# Mutating an antibody Fv against a KTSC domain-containing protein

The starting design was an antibody Fv that sat against a KTSC domain-containing protein with its heavy chain (HC) and light chain (LC) both engaged.

Target: MQRLPVSSSNIASIGYDAQSETLEVEFLDGSVYQYFNVPSGTYEGLMAASSHGSYLNSHVKGTYQYQKL

Starting Fv: VH: EVKLLESGPGLVQPSQTLSLTCTVSGFSLTDYQMSWVRQPPGKGLEWIAAISGSGKTEYNSALKSRLSINRDTSKSQVFLKMNSLQTEDTAIYFCTRIENYDMDWYWGPGTMVTVSS VL: DIQMTQSPPSLSASLGDKVTITCQASQDIHIDLAWYQQKPGKAPRQLIRYASELMLGTPSRFSGSGSGRDFSFSISNVASEDIASYYCLQYYKLFTFGAGTKLEIK

Structure prediction before any mutation:
């Protein structure tokens, strides 16, 4: 999955696959997480957010099933 | 078991260069962000430098011209170099490990550096 | 660069009191803020992340609130083991600690 770099003290890059509804997040520590069944509107909100870390914590973590790669 | 241990010269003279080493065990440096934080005696905490799991470096802007953070992942070591030391650089220097998913910071015991003529 | 203005610099409380410490950011940091406790001679311990979320093992008498630029940290029912210095940390862009607050029990 292609990821776009972001400016954050926490997150390195974010990617989204609309067909599979999979959000992928790479953190600055090198860990990578995939979140499943994520609507495109949530991805769009995450990318438009002024704090990617805050948005992820408030709207993604605890809402969607995930795996650590 | 996760361990972080700072080592350094203890006493240095003004204008000299500080070289600190953080030796880690129980994890890989490519899986965590590492940072250095200092604390002058009786004073507050000051973040000074970080290195990401991929090796990307960042510095406190007030100190950036004097700092270098590096690592050797095969030896499980993180290094801090600070040029042009002054007495106000006297502090305890902590190595820290940052787990970014939980924003969970793990701290070494720190090493004291005294800058004095 | 983001500055964090923490107040008060020191604070004296009786056992059982509620105390409140504030941090103000020089710009909007949303909820990208942590609170730390440091006892004398020890490394800091993280108590709170994302302004209000307690870390595992943090007693429920500790709380955090705020967003944007203005943040508060409170200890209800202050106990003798709460004698420490407390620091906020912003992690919106890079990292900045507040100057700290020393809590003493009278």
């Amino acid at each position: 999955m292609q990821r776009l770099p972001v400016s954050s003290s926490n997150i390195a890059s974010i990617g989204y696959d609309a067909q599979s509804e999979t959000l992928e997040v790479e953190f600055l520590d090198g860990s990578v997480y995939q979140y499943f069944n994520v609507p495109s509107g949530t991805y769009e909100g995450l990318m438009a957010a002024s704090s990617h870390g805050s948005y992820l914590n408030s709207h993604v973590k605890g809402t969607y099933q995930y795996q650590k790669l | 078991e996760v361990k972080l241990l700072e080592s350094g010269p203890g006493l240095v003279q003004p204008s000299q260069t500080l070289s600190l080493t953080c030796t880690v065990s129980g994890f890989s440096l490519t899986d965590y962000q590492m940072s250095w934080v200092r604390q002058p005696p009786g004073k507050g905490l000051e973040w000074i430098a970080a290195i990401s799991g991929s090796g990307k470096t960042e510095y406190n802007s007030a100190l950036k011209s004097r700092l270098s953070i590096n690592r050797d992942t095969s030896k499980s070591q993180v290094f801090l170099k600070m040029n042009s030391l002054q007495t106000e650089d006297t502090a305890i220097y902590f190595c820290t490990r940052i787990e970014n998913y939980d924003m969970d910071w793990y701290w070494g015991p720190g090493t004291m550096v005294t800058v004095s003529s | 660069d983001i500055q964090m203005t923490q107040s008060p610099p020191s604070l004296s409380a009786s056992l059982g009191d509620k105390v409140t410490i504030t941090c103000q950011a020089s710009q909007d940091i949303h909820i990208d803020l942590a609170w730390y406790q440091q006892k004398p001679g020890k490394a800091p311990r993280q108590l709170i992340r994302y302004a209000s979320e307690l870390m595992l093992g943090t007693p429920s008498r500790f709380s955090g609130s705020g967003s944007g630029r203005d943040f508060s940290f409170s200890i209800s029912n202050v106990a003798s083991e709460d004698i420490a210095s407390y620091y906020c940390l912003q992690y919106y862009k890079l990292f900045t600690f507040g100057a700290g607050t020393k809590l003493e029990i009278k």

Numbering runs sequentially along each chain, and antibody residues carry an HC or LC prefix. Every structure and outcome here reflects a computational prediction; nothing was measured at the bench.

The heavy chain gathered around the target's L28–D29 loop and reached a patch formed by F27, Y33 and K61. The light chain lay along the target's S50–S51 loop and the helix bearing S54 and N57, and also met S9 and N10. Each round altered the parent, meaning the best design up to that point.

## Round 1: HC N100I

HC N100I, in CDR-H3, was predicted to impair binding. The asparagine had hydrogen-bonded to target N10 and D29 while nestling against F27 and L28. Isoleucine is similar in size but has no polar side-chain atoms, which may explain why the complex could no longer be modelled reliably.

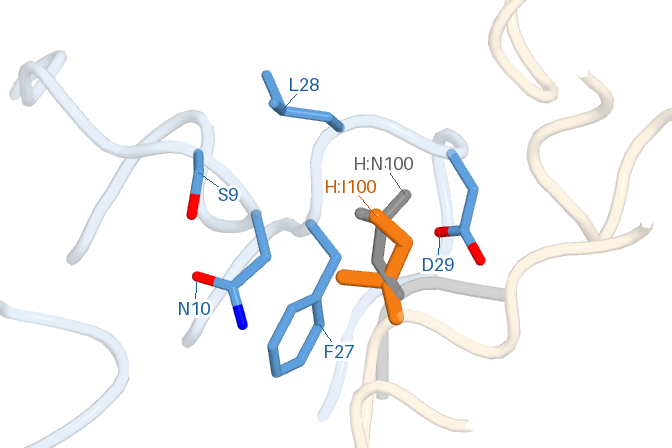
HC N100I near target N10, F27, L28 and D29, with the old side chain gray, the new one orange and target residues blue. Dashes in these pictures mark polar contacts in a single prediction; a bond that most other predictions lack is treated as absent in the text.

## Round 2: HC Y101D

Next along the loop, HC Y101D also impaired predicted binding. The tyrosine had rested against target F27, Y33 and K61 and hydrogen-bonded to Y35. With aspartate the placement became uncertain; a short, charged group probably suits this aromatic patch poorly, even with a lysine nearby.

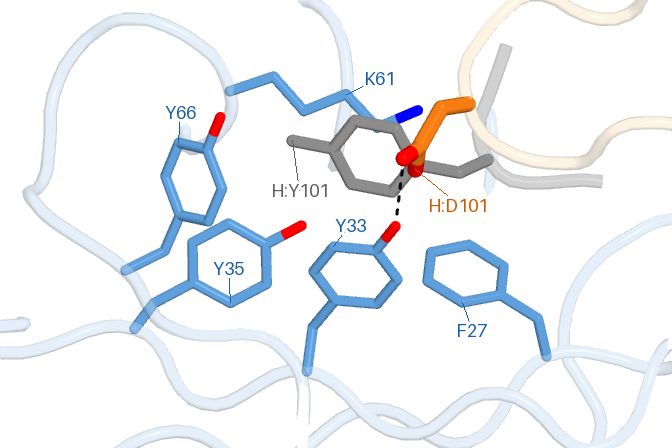
HC Y101D with target F27, Y33, Y35 and K61.

## Round 3: HC N100V

Binding was predicted to suffer with HC N100V, and again no dependable arrangement emerged. Valine, like isoleucine, is nonpolar and branched close to the backbone. Either trait could matter where the amide had linked target N10 and D29.

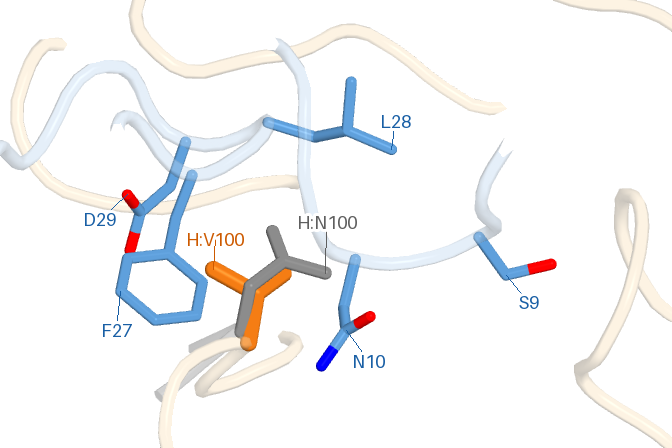
HC N100V with target N10, F27, L28 and D29.

## Round 4: LC L94G

LC L94G, in CDR-L3, left predicted binding essentially unchanged. Leucine had bonded to target S9 through its backbone, and glycine did the same, so the side chain seemed dispensable. The starting design remained the parent.

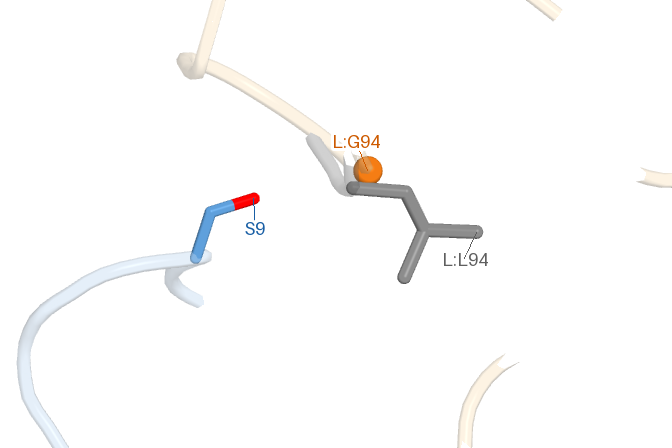
LC L94G beside target S9.

## Round 5: HC Y32R and LC Y50D

Together, HC Y32R in CDR-H1 and LC Y50D in CDR-L2 were predicted to impair binding. HC Y32 had shared a main-chain hydrogen bond with target D29, while LC Y50 had bonded to N10 and leaned on N57. The mutant's position was unreliable, and the effects of the two new charges could not be separated.

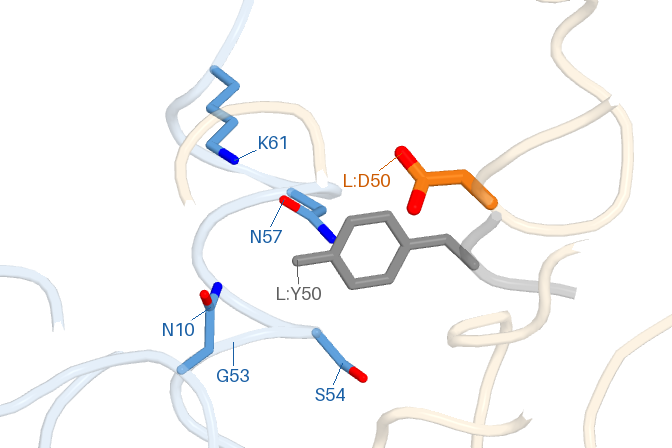
LC Y50D with target N10, S54 and N57.

## Round 6: HC Y32G and LC E53Q

Pairing HC Y32G with LC E53Q, in CDR-L2, improved predicted binding and gave a new parent. Glycine preserved the main-chain bond to target D29, and glutamine kept the glutamate's hydrogen bond to N57 without its charge. Neighbouring HC Q33 gained contact with target D29. Removing the ring may have let CDR-H1 settle closer, but neither mutation was tested alone.

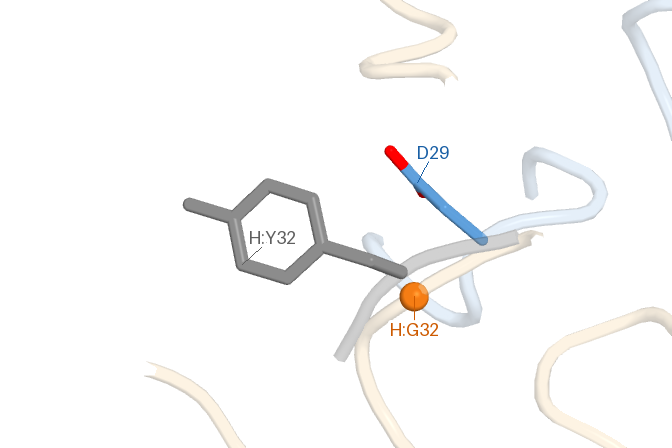
HC Y32G beside target D29.

## Round 7: LC Y91T

The prediction hardly moved with LC Y91T, which was not kept. In this parent the CDR-L3 tyrosine only grazed target S9, as did threonine, so the ring apparently added little to the interface.

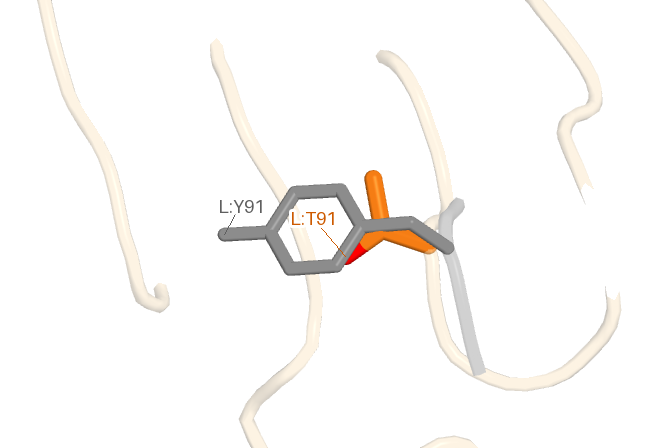
LC Y91T, with no target residue near enough to be drawn.

## Round 8: HC Y101L

HC Y101L was predicted to impair binding. Leucine still touched target F27 and Y33 and kept the backbone hydrogen bond to K61, but lost the tyrosine's packing against that lysine. Hydrophobicity alone seemed insufficient without the reach and flat face of a ring.

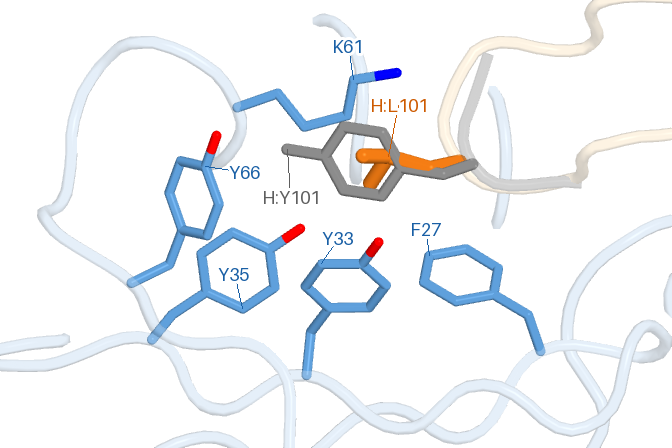
HC Y101L among target F27, Y33 and K61.

## Round 9: HC D31R and HC Y101V

Combining HC D31R, in CDR-H1, with HC Y101V impaired binding in the model. The aspartate had only brushed target D29, whereas arginine brought a positive charge near target K68. Valine, like leucine, retained target F27, Y33 and the backbone bond but no longer lay against K61. Repulsion, lost packing or both could have been responsible.

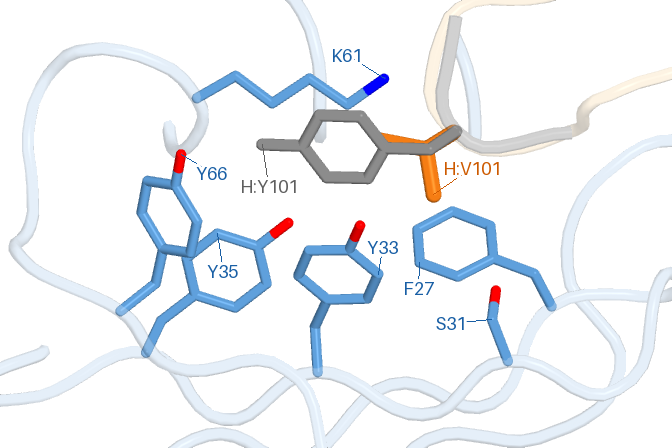
HC Y101V among target F27, Y33 and K61.

## Round 10: LC Y50H

LC Y50H was predicted to impair binding severely. Tyrosine had spanned target N10 and N57, and with histidine the complex could not be placed with confidence. The shorter ring may have been unable to supply the hydrogen bond to N10.

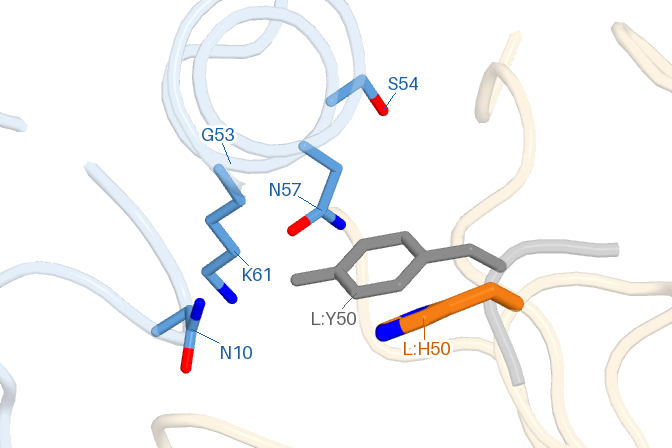
LC Y50H with target N10, S54 and N57.

## Round 11: HC Y101F

Predicted binding improved with HC Y101F, and the mutation was carried forward. Phenylalanine kept the contacts with target F27, Y33 and K61, including the backbone bond, and added Y66. The tyrosine's hydrogen bond to target Y35 was already absent in this parent, so dropping the hydroxyl probably cost little and let the ring fit more snugly.

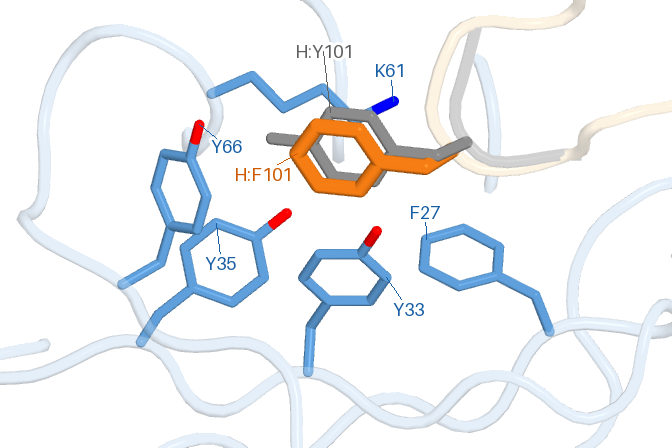
HC Y101F among target F27, Y33, K61 and Y66.

## Round 12: HC T30F

HC T30F made no real difference to predicted binding, and the parent stood. At this edge of CDR-H1, threonine and phenylalanine alike only skimmed target D29 and G30, leaving the larger side chain little to engage.

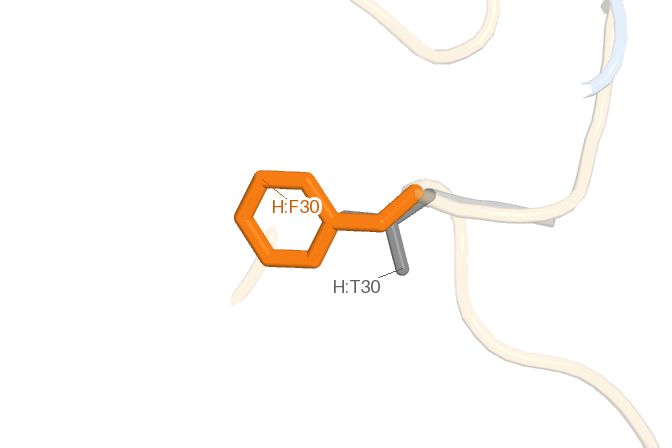
HC T30F, with no target residue within drawing range.

## Round 13: HC G53S and LC Y92L

HC G53S in CDR-H2, made with LC Y92L in CDR-L3, was predicted to improve binding, and both entered the parent. Serine retained glycine's main-chain bond to target L28, added hydrogen bonds to the backbone of L28 and G30, and touched D29. Leucine gave up the tyrosine's hydrogen bond and packing at target S50, stayed against S51 and made a backbone bond to S9. A small hydroxyl plausibly suits the exposed backbone of a loop, though the gain could be credited only to the pair.

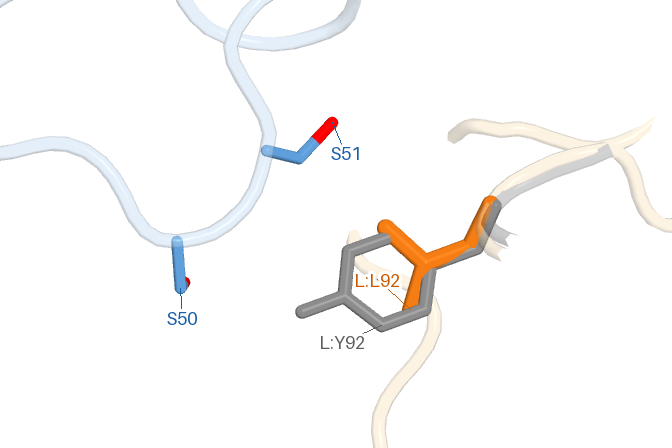
LC Y92L beside target S50 and S51.

## Round 14: LC L92N

Changing that position again with LC L92N impaired predicted binding. Leucine's packing against target S51 and backbone bond to S9 both faded to marginal contact. Despite the serines around it, this site seemed better served by nonpolar bulk than by a small amide.

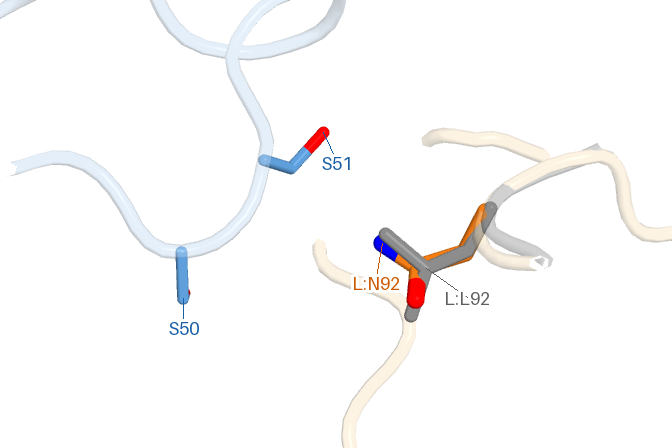
LC L92N beside target S50 and S51.

## Round 15: HC Q33H

HC Q33H, in CDR-H1, was predicted to improve binding and became part of the parent. Histidine lay against target L28 and D29, just as glutamine had. A flat, less flexible side chain might fit better there, but the contacts themselves did not explain the gain.

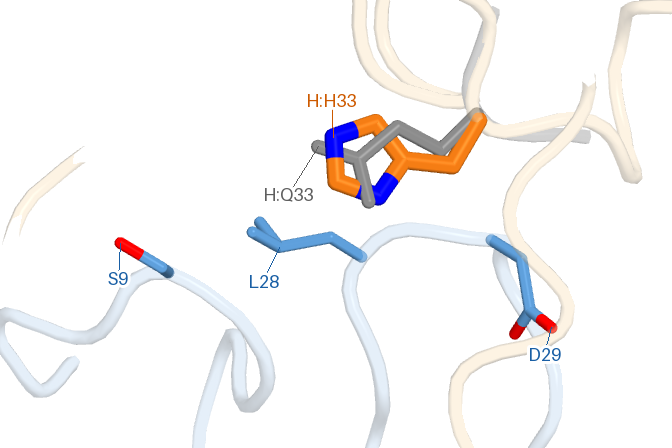
HC Q33H with target S9, L28 and D29.

## Round 16: HC D31H and LC Y50H

With HC D31H and LC Y50H together, predicted binding was impaired. HC H31 met target G30, where aspartate had only brushed D29. LC H50 stayed against target N57 and hydrogen-bonded to it, but the bond to N10 was gone, as was the bond from LC Q53 to N57. Given round 10, LC Y50H was the likelier cause, although HC D31H was never tested alone.

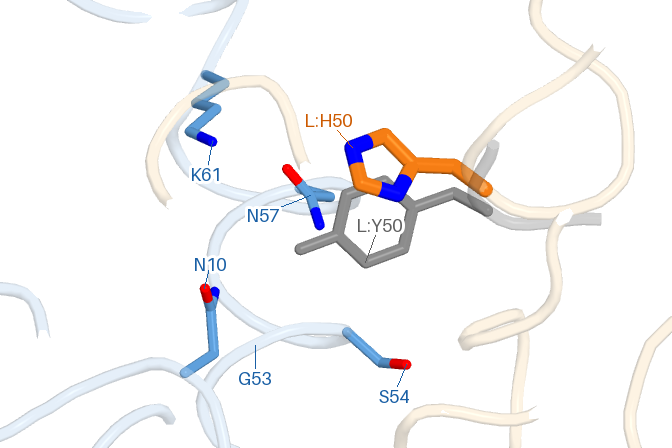
LC Y50H with target N10, S54 and N57.

## The resulting design

The best design came from round 15 and carried HC Y32G, Q33H, G53S and Y101F with LC E53Q and Y92L. It was predicted to bind far better than the start, with a confidently modelled interface.

Final Fv: VH: EVKLLESGPGLVQPSQTLSLTCTVSGFSLTDGHMSWVRQPPGKGLEWIAAISSSGKTEYNSALKSRLSINRDTSKSQVFLKMNSLQTEDTAIYFCTRIENFDMDWYWGPGTMVTVSS VL: DIQMTQSPPSLSASLGDKVTITCQASQDIHIDLAWYQQKPGKAPRQLIRYASQLMLGTPSRFSGSGSGRDFSFSISNVASEDIASYYCLQYLKLFTFGAGTKLEIK

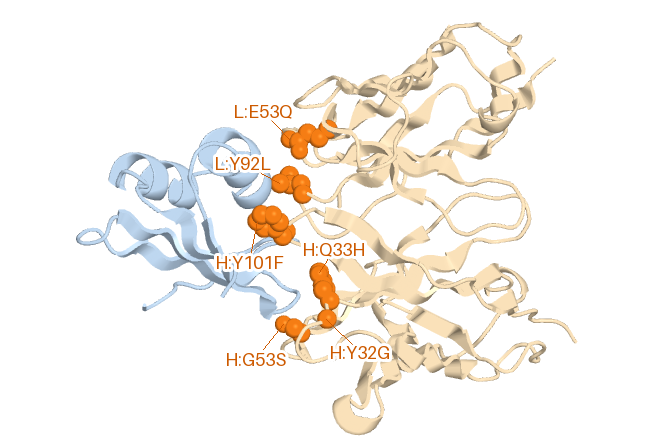
The final complex, with the target pale blue, the Fv pale orange and side chains that differ from the start as orange spheres.

## What this target wants

The predictions favor a polar and an aromatic residue side by side in CDR-H3: asparagine at HC 100 to link target N10 and D29, and phenylalanine at HC 101 against target F27, Y33, K61 and Y66. They also favor tyrosine at LC 50, bridging target N10 and N57.

Around the target's L28–G30 segment, the preferred design had histidine at HC 33, a small hydroxyl at HC 53 and glycine at HC 32. On the light chain, it had leucine at LC 92 against target S51 and neutral glutamine at LC 53 bonding to N57. Apart from the histidine, these arrived in pairs, so their individual worth is less certain. LC H30, I31 and D32 held the target's S50, S51 and S54 but were never varied.

The predictions argue against branched nonpolar residues at HC 100, aspartate or aliphatic residues at HC 101, histidine at LC 50 and asparagine at LC 92. Positive charge near target K68 is a more tentative concern. HC 30, LC 91 and LC 94 each tolerated the substitution tried, with no predicted benefit.